The target was the dinitrogenase iron-molybdenum cofactor biosynthesis protein from Candidatus Syntrophonatronum acetioxidans: MTCNHKLLKNQEVKKLALVAVTSAGSQRDSNFEVRFGRSPYFILFKEGSDKLEGVPNPGVEAEGGAGVKAVQFLMDQGVKKIITGKVGPHAKSALQEGDIEVYEGTGDKVEEVIGKYNQGRLQRLF

The starting design was a 66-residue minibinder: EEEEEEEEEGGKFSEEFRLLFIRFIIRMWKKKRPKKAEKFFKAYEKYMKSGNPKEVIEAFRKIEKE

In silico complex, binder last:
């Protein structure tokens, strides 16, 4: 009941999901990007980790279906959760079929948005 | 007089069909059939670019036979 306050750790917190944040750039102080499918970058991080990795979104270069291409990419990366702003119906269909949880990002910088996520302050959209 | 709405925007049921086709593409990706998923994505991409659903409809019909 209260022994969680001691160092009775079998490891760190073990619910390590790979999370992606839509971003205008590849760095933690990049602007949060509200668009999902044509976001220039995703910032990837595991829950409970301070390490961030910015990767280009291949959906930007799709001639059509950017959101679907982005979802395929995220599935290949092992992403299970995303933090983003606007998700169109095609991207939503792909995300739901891919079993990817979607959270509404709020804030200016990606690091701010991630901070809110870690505090449980972002609303899950679906 | 006009034909069905599907011809106007790629057909009367085009949006629902697009959503179904998207789900199928992702399902193929989940089942590790990347070549099949890529083929259907290319049909979808052409549809999104041209507004003509022909290739998407034919791809979906082949799936129903399998």
């Amino acid at each position: 009941m209260t022994c969680n306050h001691k160092l009775l750790k079998n490891q760190e917190v073990k619910k390590l999901a790979l999370v992606a944040v839509t971003s205008a750039g590849s760095q933690r102080d990049s602007n949060f990007e509200v668009r999902f499918g044509r976001s220039p970058y995703f910032i990837l991080f595991k829950e409970g980790s301070d390490k961030l990795e910015g990767v280009p979104n291949p959906g930007v270069e799709a001639e059509g279906g950017a959101g679907v291409k982005a979802v395929q990419f995220l599935m290949d990366q092992g992403v299970k959760k995303i933090i983003t702003g606007k998700v169109g119906p095609h991207a939503k269909s792909a995300l739901q079929e891919g079993d990817i949880e979607v959270y509404e990002g709020t804030g200016d910088k990606v690091e701010e948005v991630i901070g809110k996520y870690n505090q449980g302050r972002l609303q899950r959209l679906f | 007089e006009e034909e069905e709405e599907e011809e106007e925007e790629g057909g009367k049921f085009s949006e629902e069909f697009r959503l179904l086709f998207i789900r199928f593409i992702i399902r193929m990706w989940k089942k590790k059939r990347p070549k099949k998923a890529e083929k259907f994505f290319k049909a979808y991409e052409k549809y999104m670019k041209s507004g003509n659903p022909k290739e998407v409809i034919e791809a979906f019909r082949k799936i129903e036979k399998e």

The site spanned the target's loop from Ala62 to Gly65, helical residues from Val68 to Asp76, and a stretch from His90 to Asp99. It offered a nonpolar patch, including Val68, Met75 and Ala94, bordered by acidic side chains. The binder covered it with its first two helices.

Every structure and every effect on binding here came from computation, and none from experiment. Each step was compared with the reference, meaning the best design up to that point.

## Step 1: positions 44 and 45

With isoleucine in place of Tyr44 and aspartate in place of Glu45, the binder came out behind in the prediction. From the second helix, Tyr44 had rested against the target's Gly65 and Val68 and hydrogen-bonded to His90, while Glu45 bonded to the backbone of Glu63. Isoleucine has no hydroxyl and aspartate has less reach, so either could have mattered. The variant could not be placed reliably.

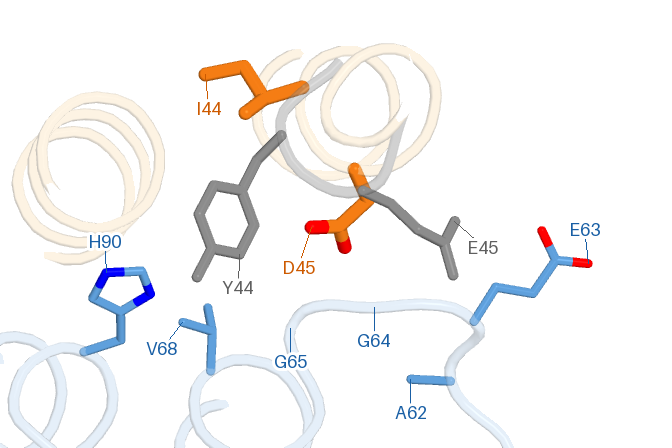
Isoleucine 44 and aspartate 45, laid onto the earlier pose near the target's Glu63, Gly65, Val68 and His90, with old side chains gray, new ones orange and target residues blue. These views use one predicted model apiece and draw its polar contacts as dashes; the text goes by what most predictions agree on, which may be fewer bonds.

## Step 2: positions 4 and 5

Aspartate in place of both Glu4 and Glu5 outperformed the reference in silico. These residues lay in the binder's N-terminal loop and held no lasting contact with the target before or after, so the interface offered no explanation. Both mutations were carried forward.

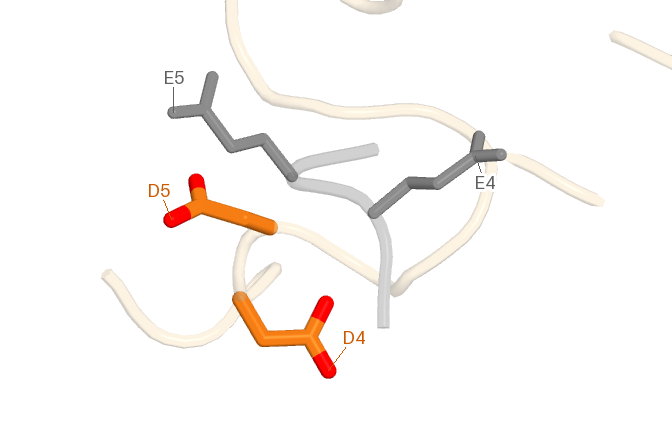
Aspartates in place of Glu4 and Glu5, with no target residue near enough to draw.

## Step 3: positions 15 and 30

Aspartate in place of Glu15, together with alanine in place of Lys30, was predicted to weaken binding greatly. Both sat in the first helix. Glu15 had hydrogen-bonded to the target's His90, and Lys30 had leaned on Met75, bonded to the backbone of Glu97 and formed a salt bridge with Asp99. No dependable pose emerged, perhaps because the shorter side chains loosened both ends of the helix.

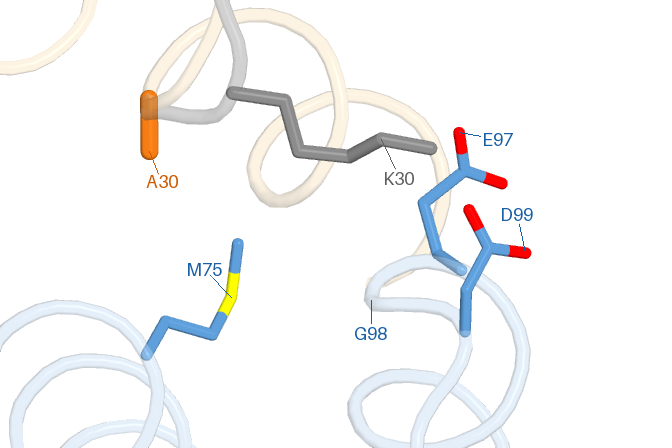
Alanine in place of Lys30, laid onto the earlier pose beside the target's Met75, Glu97 and Asp99.

## Step 4: positions 26 and 30

The design with threonine in place of Ile26 and proline in place of Lys30 scored far below the reference. Ile26 had nestled among the target's Val71, Met75, Ala94 and Glu97. Threonine is smaller and more polar, while proline removes the lysine's charge and tends to break helices. Either was a plausible cause, but the variant's position was too uncertain to inspect.

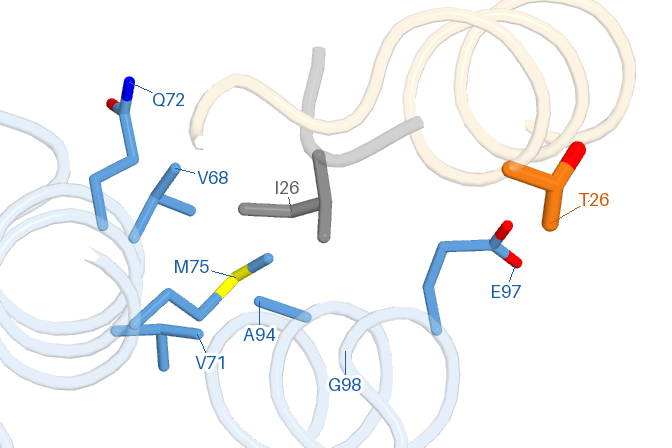
Threonine in place of Ile26, laid onto the earlier pose among the target's Val71, Met75, Ala94 and Glu97.

## Step 5: position 29

Methionine in place of Trp29 was predicted to strengthen binding. Late in the first helix, tryptophan had lain against the target's Met75 and Asp76, and methionine kept both while also reaching Gln72. The binder's Ile25 and Phe41 closed on Gln72 too, though Leu19 left His90 and Lys30 stopped touching Met75. A flexible side chain may have let the helices settle better than the rigid ring did. This became the reference.

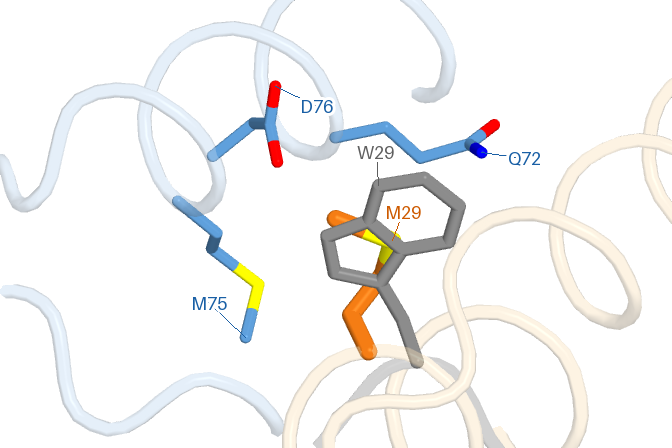
Methionine in place of Trp29, with the target's Gln72, Met75 and Asp76.

## Step 6: positions 1 and 7

With asparagine in place of Glu1 and leucine in place of Glu7, the design came out ahead in the prediction. The mutations removed negative charge from the N-terminal loop, but neither position engaged the target consistently in either form. Contacts did not account for the gain, and both mutations were kept.

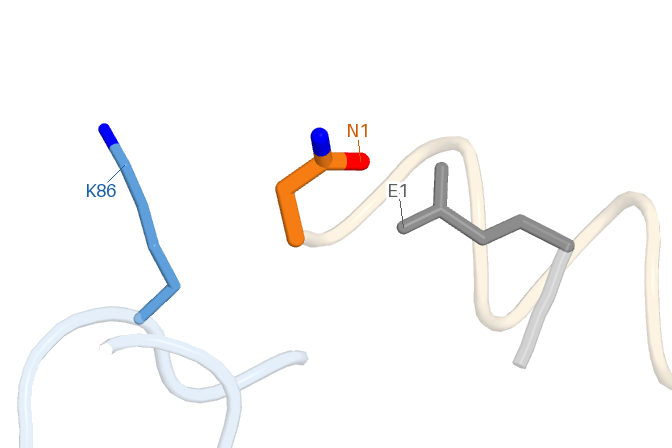
Asparagine in place of Glu1 near the target's Lys86, with the old binder laid onto the new pose.

## Step 7: position 44

Histidine in place of Tyr44 underperformed badly in silico. Tyrosine had touched the target's Gly65 and hydrogen-bonded to His90, whereas histidine only grazed Gly65. The neighboring Glu45 also lost its hold on Glu63. This lone mutation suggested that a polar ring was not enough, and that the position needed tyrosine's length and hydroxyl. The reference stood.

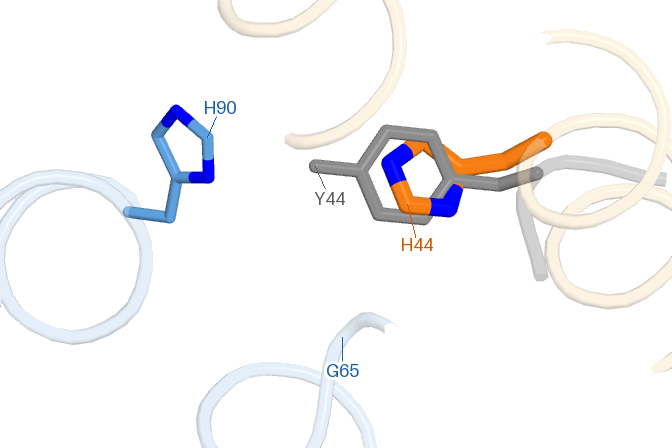
Histidine in place of Tyr44, with the target's Gly65 and His90.

## Step 8: positions 3, 21 and 34

Aspartate in place of Glu3, alanine in place of Phe21 and arginine in place of Pro34 gave a design predicted to bind more tightly. At the start of the second helix, proline had only brushed the target's Asp76, while arginine lay against it and formed a salt bridge. The binder's Glu38 lost its own bridge to Lys69, and positions 3 and 21 made no persistent contact. The new charge pair was an appealing explanation, though never tested alone. All three mutations entered the reference.

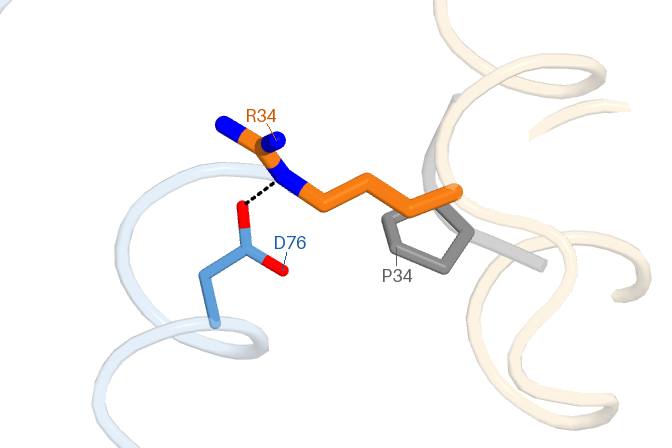
Arginine in place of Pro34, with the target's Asp76.

## Step 9: positions 22 and 48

Threonine in place of Ile22 and serine in place of Met48 came out far behind in the prediction. Ile22 had spanned the target's Val68, His90, Ser93 and Ala94, and threonine retained only Val68 and Ala94. Met48 had covered Gly64 and His90, whereas serine just skimmed Glu63 and Gly64. The binder's Glu15 also lost its bond to His90. A new hydrogen bond from the backbone of Ala37 to Gln72 apparently could not offset leaving that histidine so exposed.

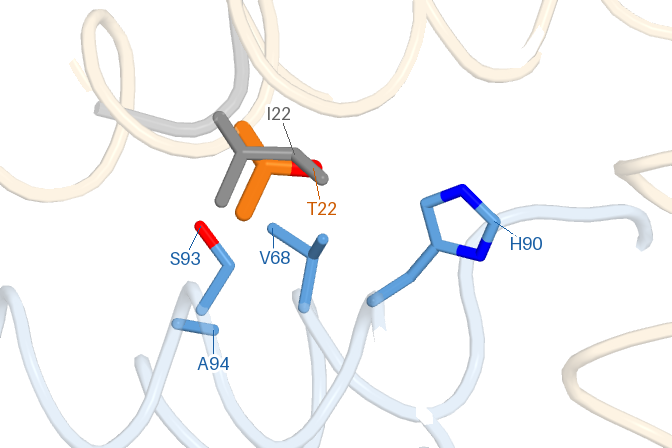
Threonine in place of Ile22, with the target's Val68, His90, Ser93 and Ala94.

## Step 10: positions 25 and 59

The binder with threonine in place of Ile25 and serine in place of Ala59 was predicted to bind much more weakly. Ile25, in the first helix, had pressed against the target's Val68 and Gln72, but threonine hardly reached Gln72 and lost Val68. Position 59, in the third helix, had no regular partner on the target. Lost nonpolar packing seemed the likelier cause, although serine might have affected the fold.

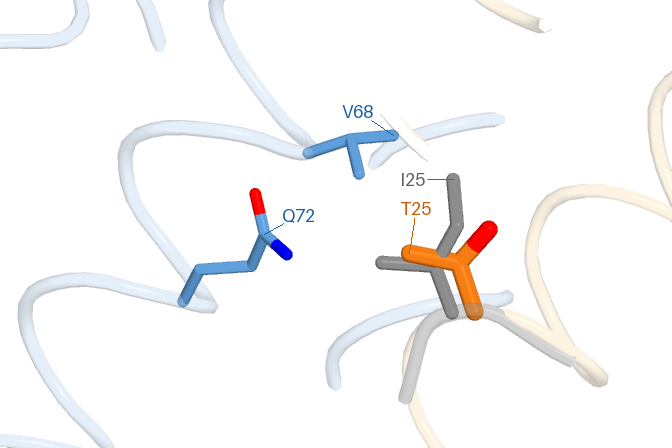
Threonine in place of Ile25, with the target's Val68 and Gln72.

## Step 11: positions 25, 58 and 59

Threonine in place of Ile25, arginine in place of Glu58 and serine in place of Ala59 scored well below the reference. Threonine rested on the target's Gln72 this time but still missed Val68, and neither third-helix position joined the interface. The binder's Phe41 and Glu45 also lost packing against the Glu63 to Gly65 loop. Touching Gln72 was evidently not sufficient.

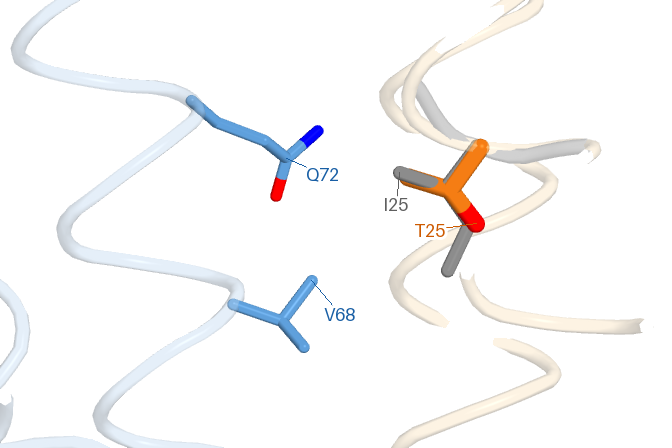
Threonine in place of Ile25, beside the target's Val68 and Gln72.

## Step 12: positions 25 and 44

Combining threonine in place of Ile25 with histidine in place of Tyr44 was predicted to weaken binding sharply. Both original residues had covered the target's Val68. Now threonine scarcely met Gln72, and histidine held nothing, not even His90. The binder shifted, and its Asp3 found the target's Phe36, Gly37 and Gly67, but Arg27, Phe41 and Glu45 each lost contact at the main site. Since histidine alone had been costly, threonine's share remained unclear.

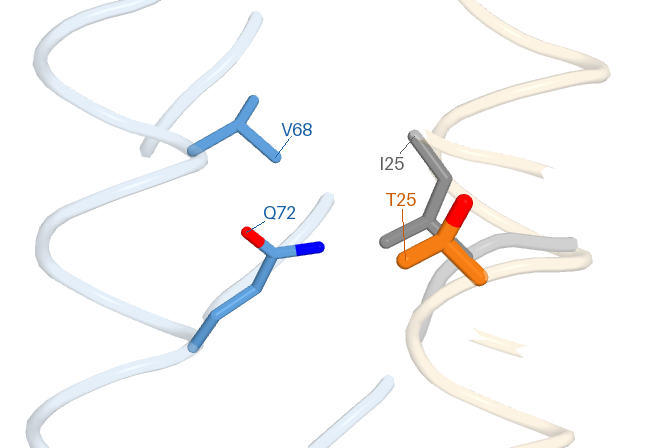
Threonine in place of Ile25, shown with the target's Val68 and Gln72.

## Step 13: positions 38 and 49

Asparagine in place of Glu38 and arginine in place of Lys49, both in the second helix, came out roughly level in the prediction. Asparagine turned a glancing contact with the target's Gln72 into a hydrogen bond, and arginine preserved lysine's packing and salt bridge with Glu63. However, the binder's Glu45 now sat close to the like charge of Glu63, which may have cancelled any benefit. Neither mutation was kept.

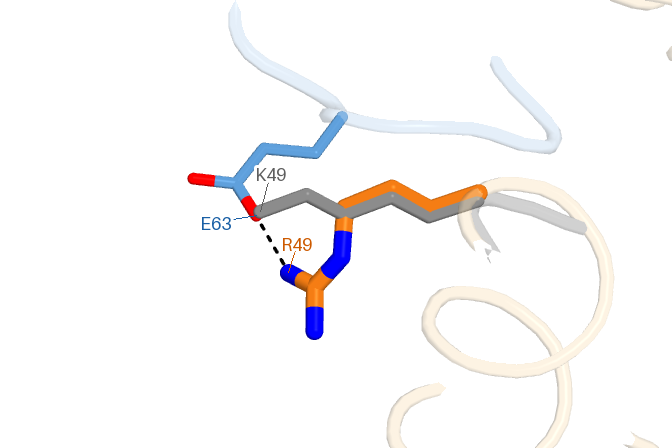
Arginine in place of Lys49, with the target's Glu63.

## Step 14: positions 7, 29 and 37

Proline in place of Leu7, threonine in place of Met29 and valine in place of Ala37 underperformed by a wide margin in silico. Methionine had bridged the target's Gln72 and Met75, while threonine reached only Met75. Valine, like alanine, merely grazed Gln72, and position 7 still had no stable contact. The binder's Lys30 gained Gly98, but Phe41 lost Gly65 and Gln72. Threonine may have been too short, though the other mutations could have contributed.

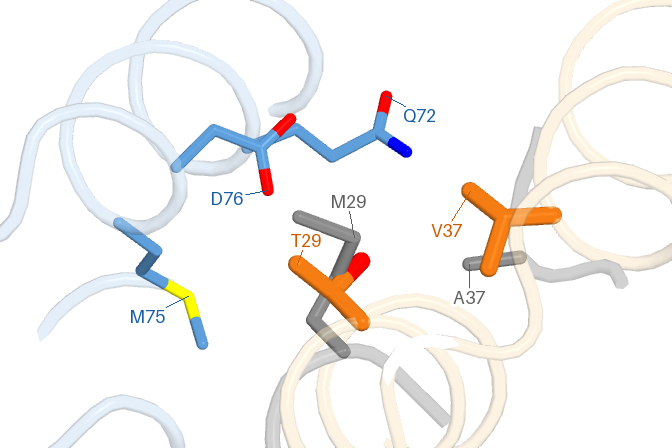
Threonine in place of Met29 and valine in place of Ala37, with the target's Gln72, Met75 and Asp76.

## Step 15: positions 30 and 44

With methionine in place of Lys30 and histidine in place of Tyr44, the design scored far below the reference. Methionine has much of lysine's length but lacks the amine that had bound the target's Asp99 and the backbone of Glu97. Tyrosine's links to Val68 and His90 were at stake as well. No trustworthy pose resulted, and the histidine could have explained much of the loss.

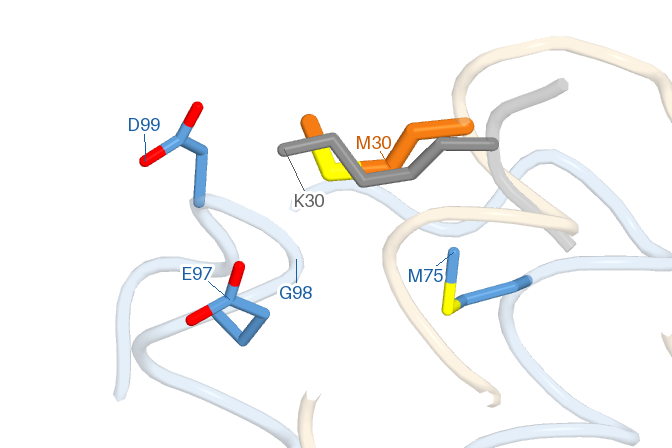
Methionine in place of Lys30, laid onto the earlier pose near the target's Met75, Glu97 and Asp99.

## Step 16: positions 44, 49 and 59

Histidine in place of Tyr44, arginine in place of Lys49 and serine in place of Ala59 came out well behind in the prediction. Histidine lost the target's Val68 and His90, arginine kept the salt bridge to Glu63 without the packing, and serine stayed out of the interface. As the binder shifted, its Phe41 left Gln72 and Glu45 left Glu63. Given step 7, histidine was the leading suspect.

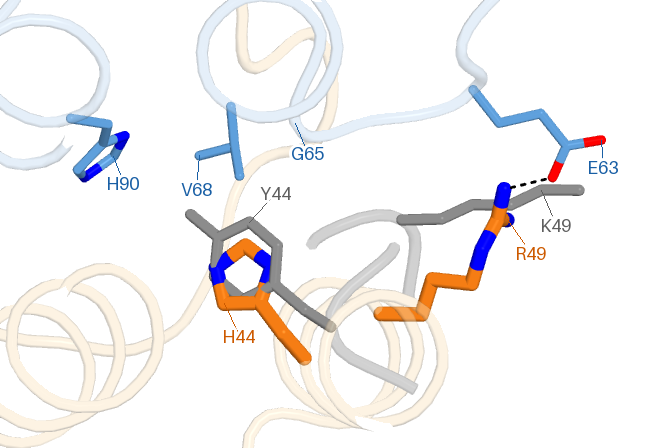
Histidine in place of Tyr44 and arginine in place of Lys49, with the target's Glu63, Gly65, Val68 and His90.

## The resulting design

The best design came from step 8 and combined the mutations of steps 2, 5, 6 and 8: NEDDDELEEGGKFSEEFRLLAIRFIIRMMKKKRRKKAEKFFKAYEKYMKSGNPKEVIEAFRKIEKE

It was predicted to bind far more tightly than the start, with a confidently modelled interface.

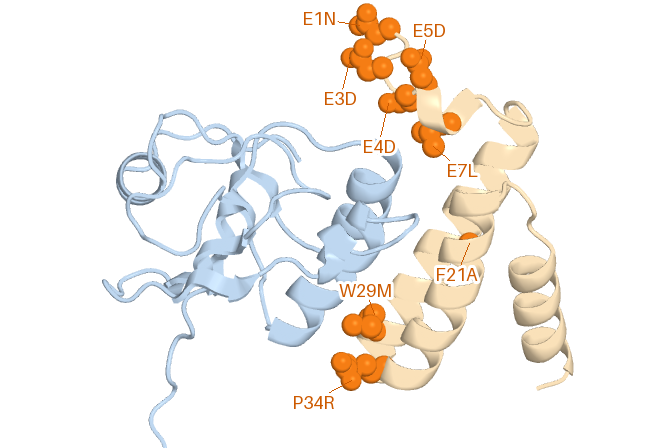
The whole final complex, with the target pale blue, the binder pale orange and side chains that differ from the start as orange spheres.

So what did this target want? The predictions favored nonpolar binder side chains over the patch from Val68 to Ala94: Ile22, Ile25, Ile26, Phe41 and Met48, with methionine preferred to tryptophan at position 29. They favored tyrosine at position 44, hydrogen-bonding to the target's His90 alongside the binder's Glu15, and Glu45 reaching the backbone of Glu63.

Around the edge, the favored design met the target's acids with long, positive side chains: Arg27 for Glu97, Lys30 for Asp99, Arg34 for Asp76, and Lys49 for Glu63, where arginine also seemed acceptable.

The clearest thing to avoid was histidine at position 44. The predictions also disfavored designs that put small polar residues into the nonpolar contact surface or removed the charge at position 30, though those mutations were only ever tested alongside others.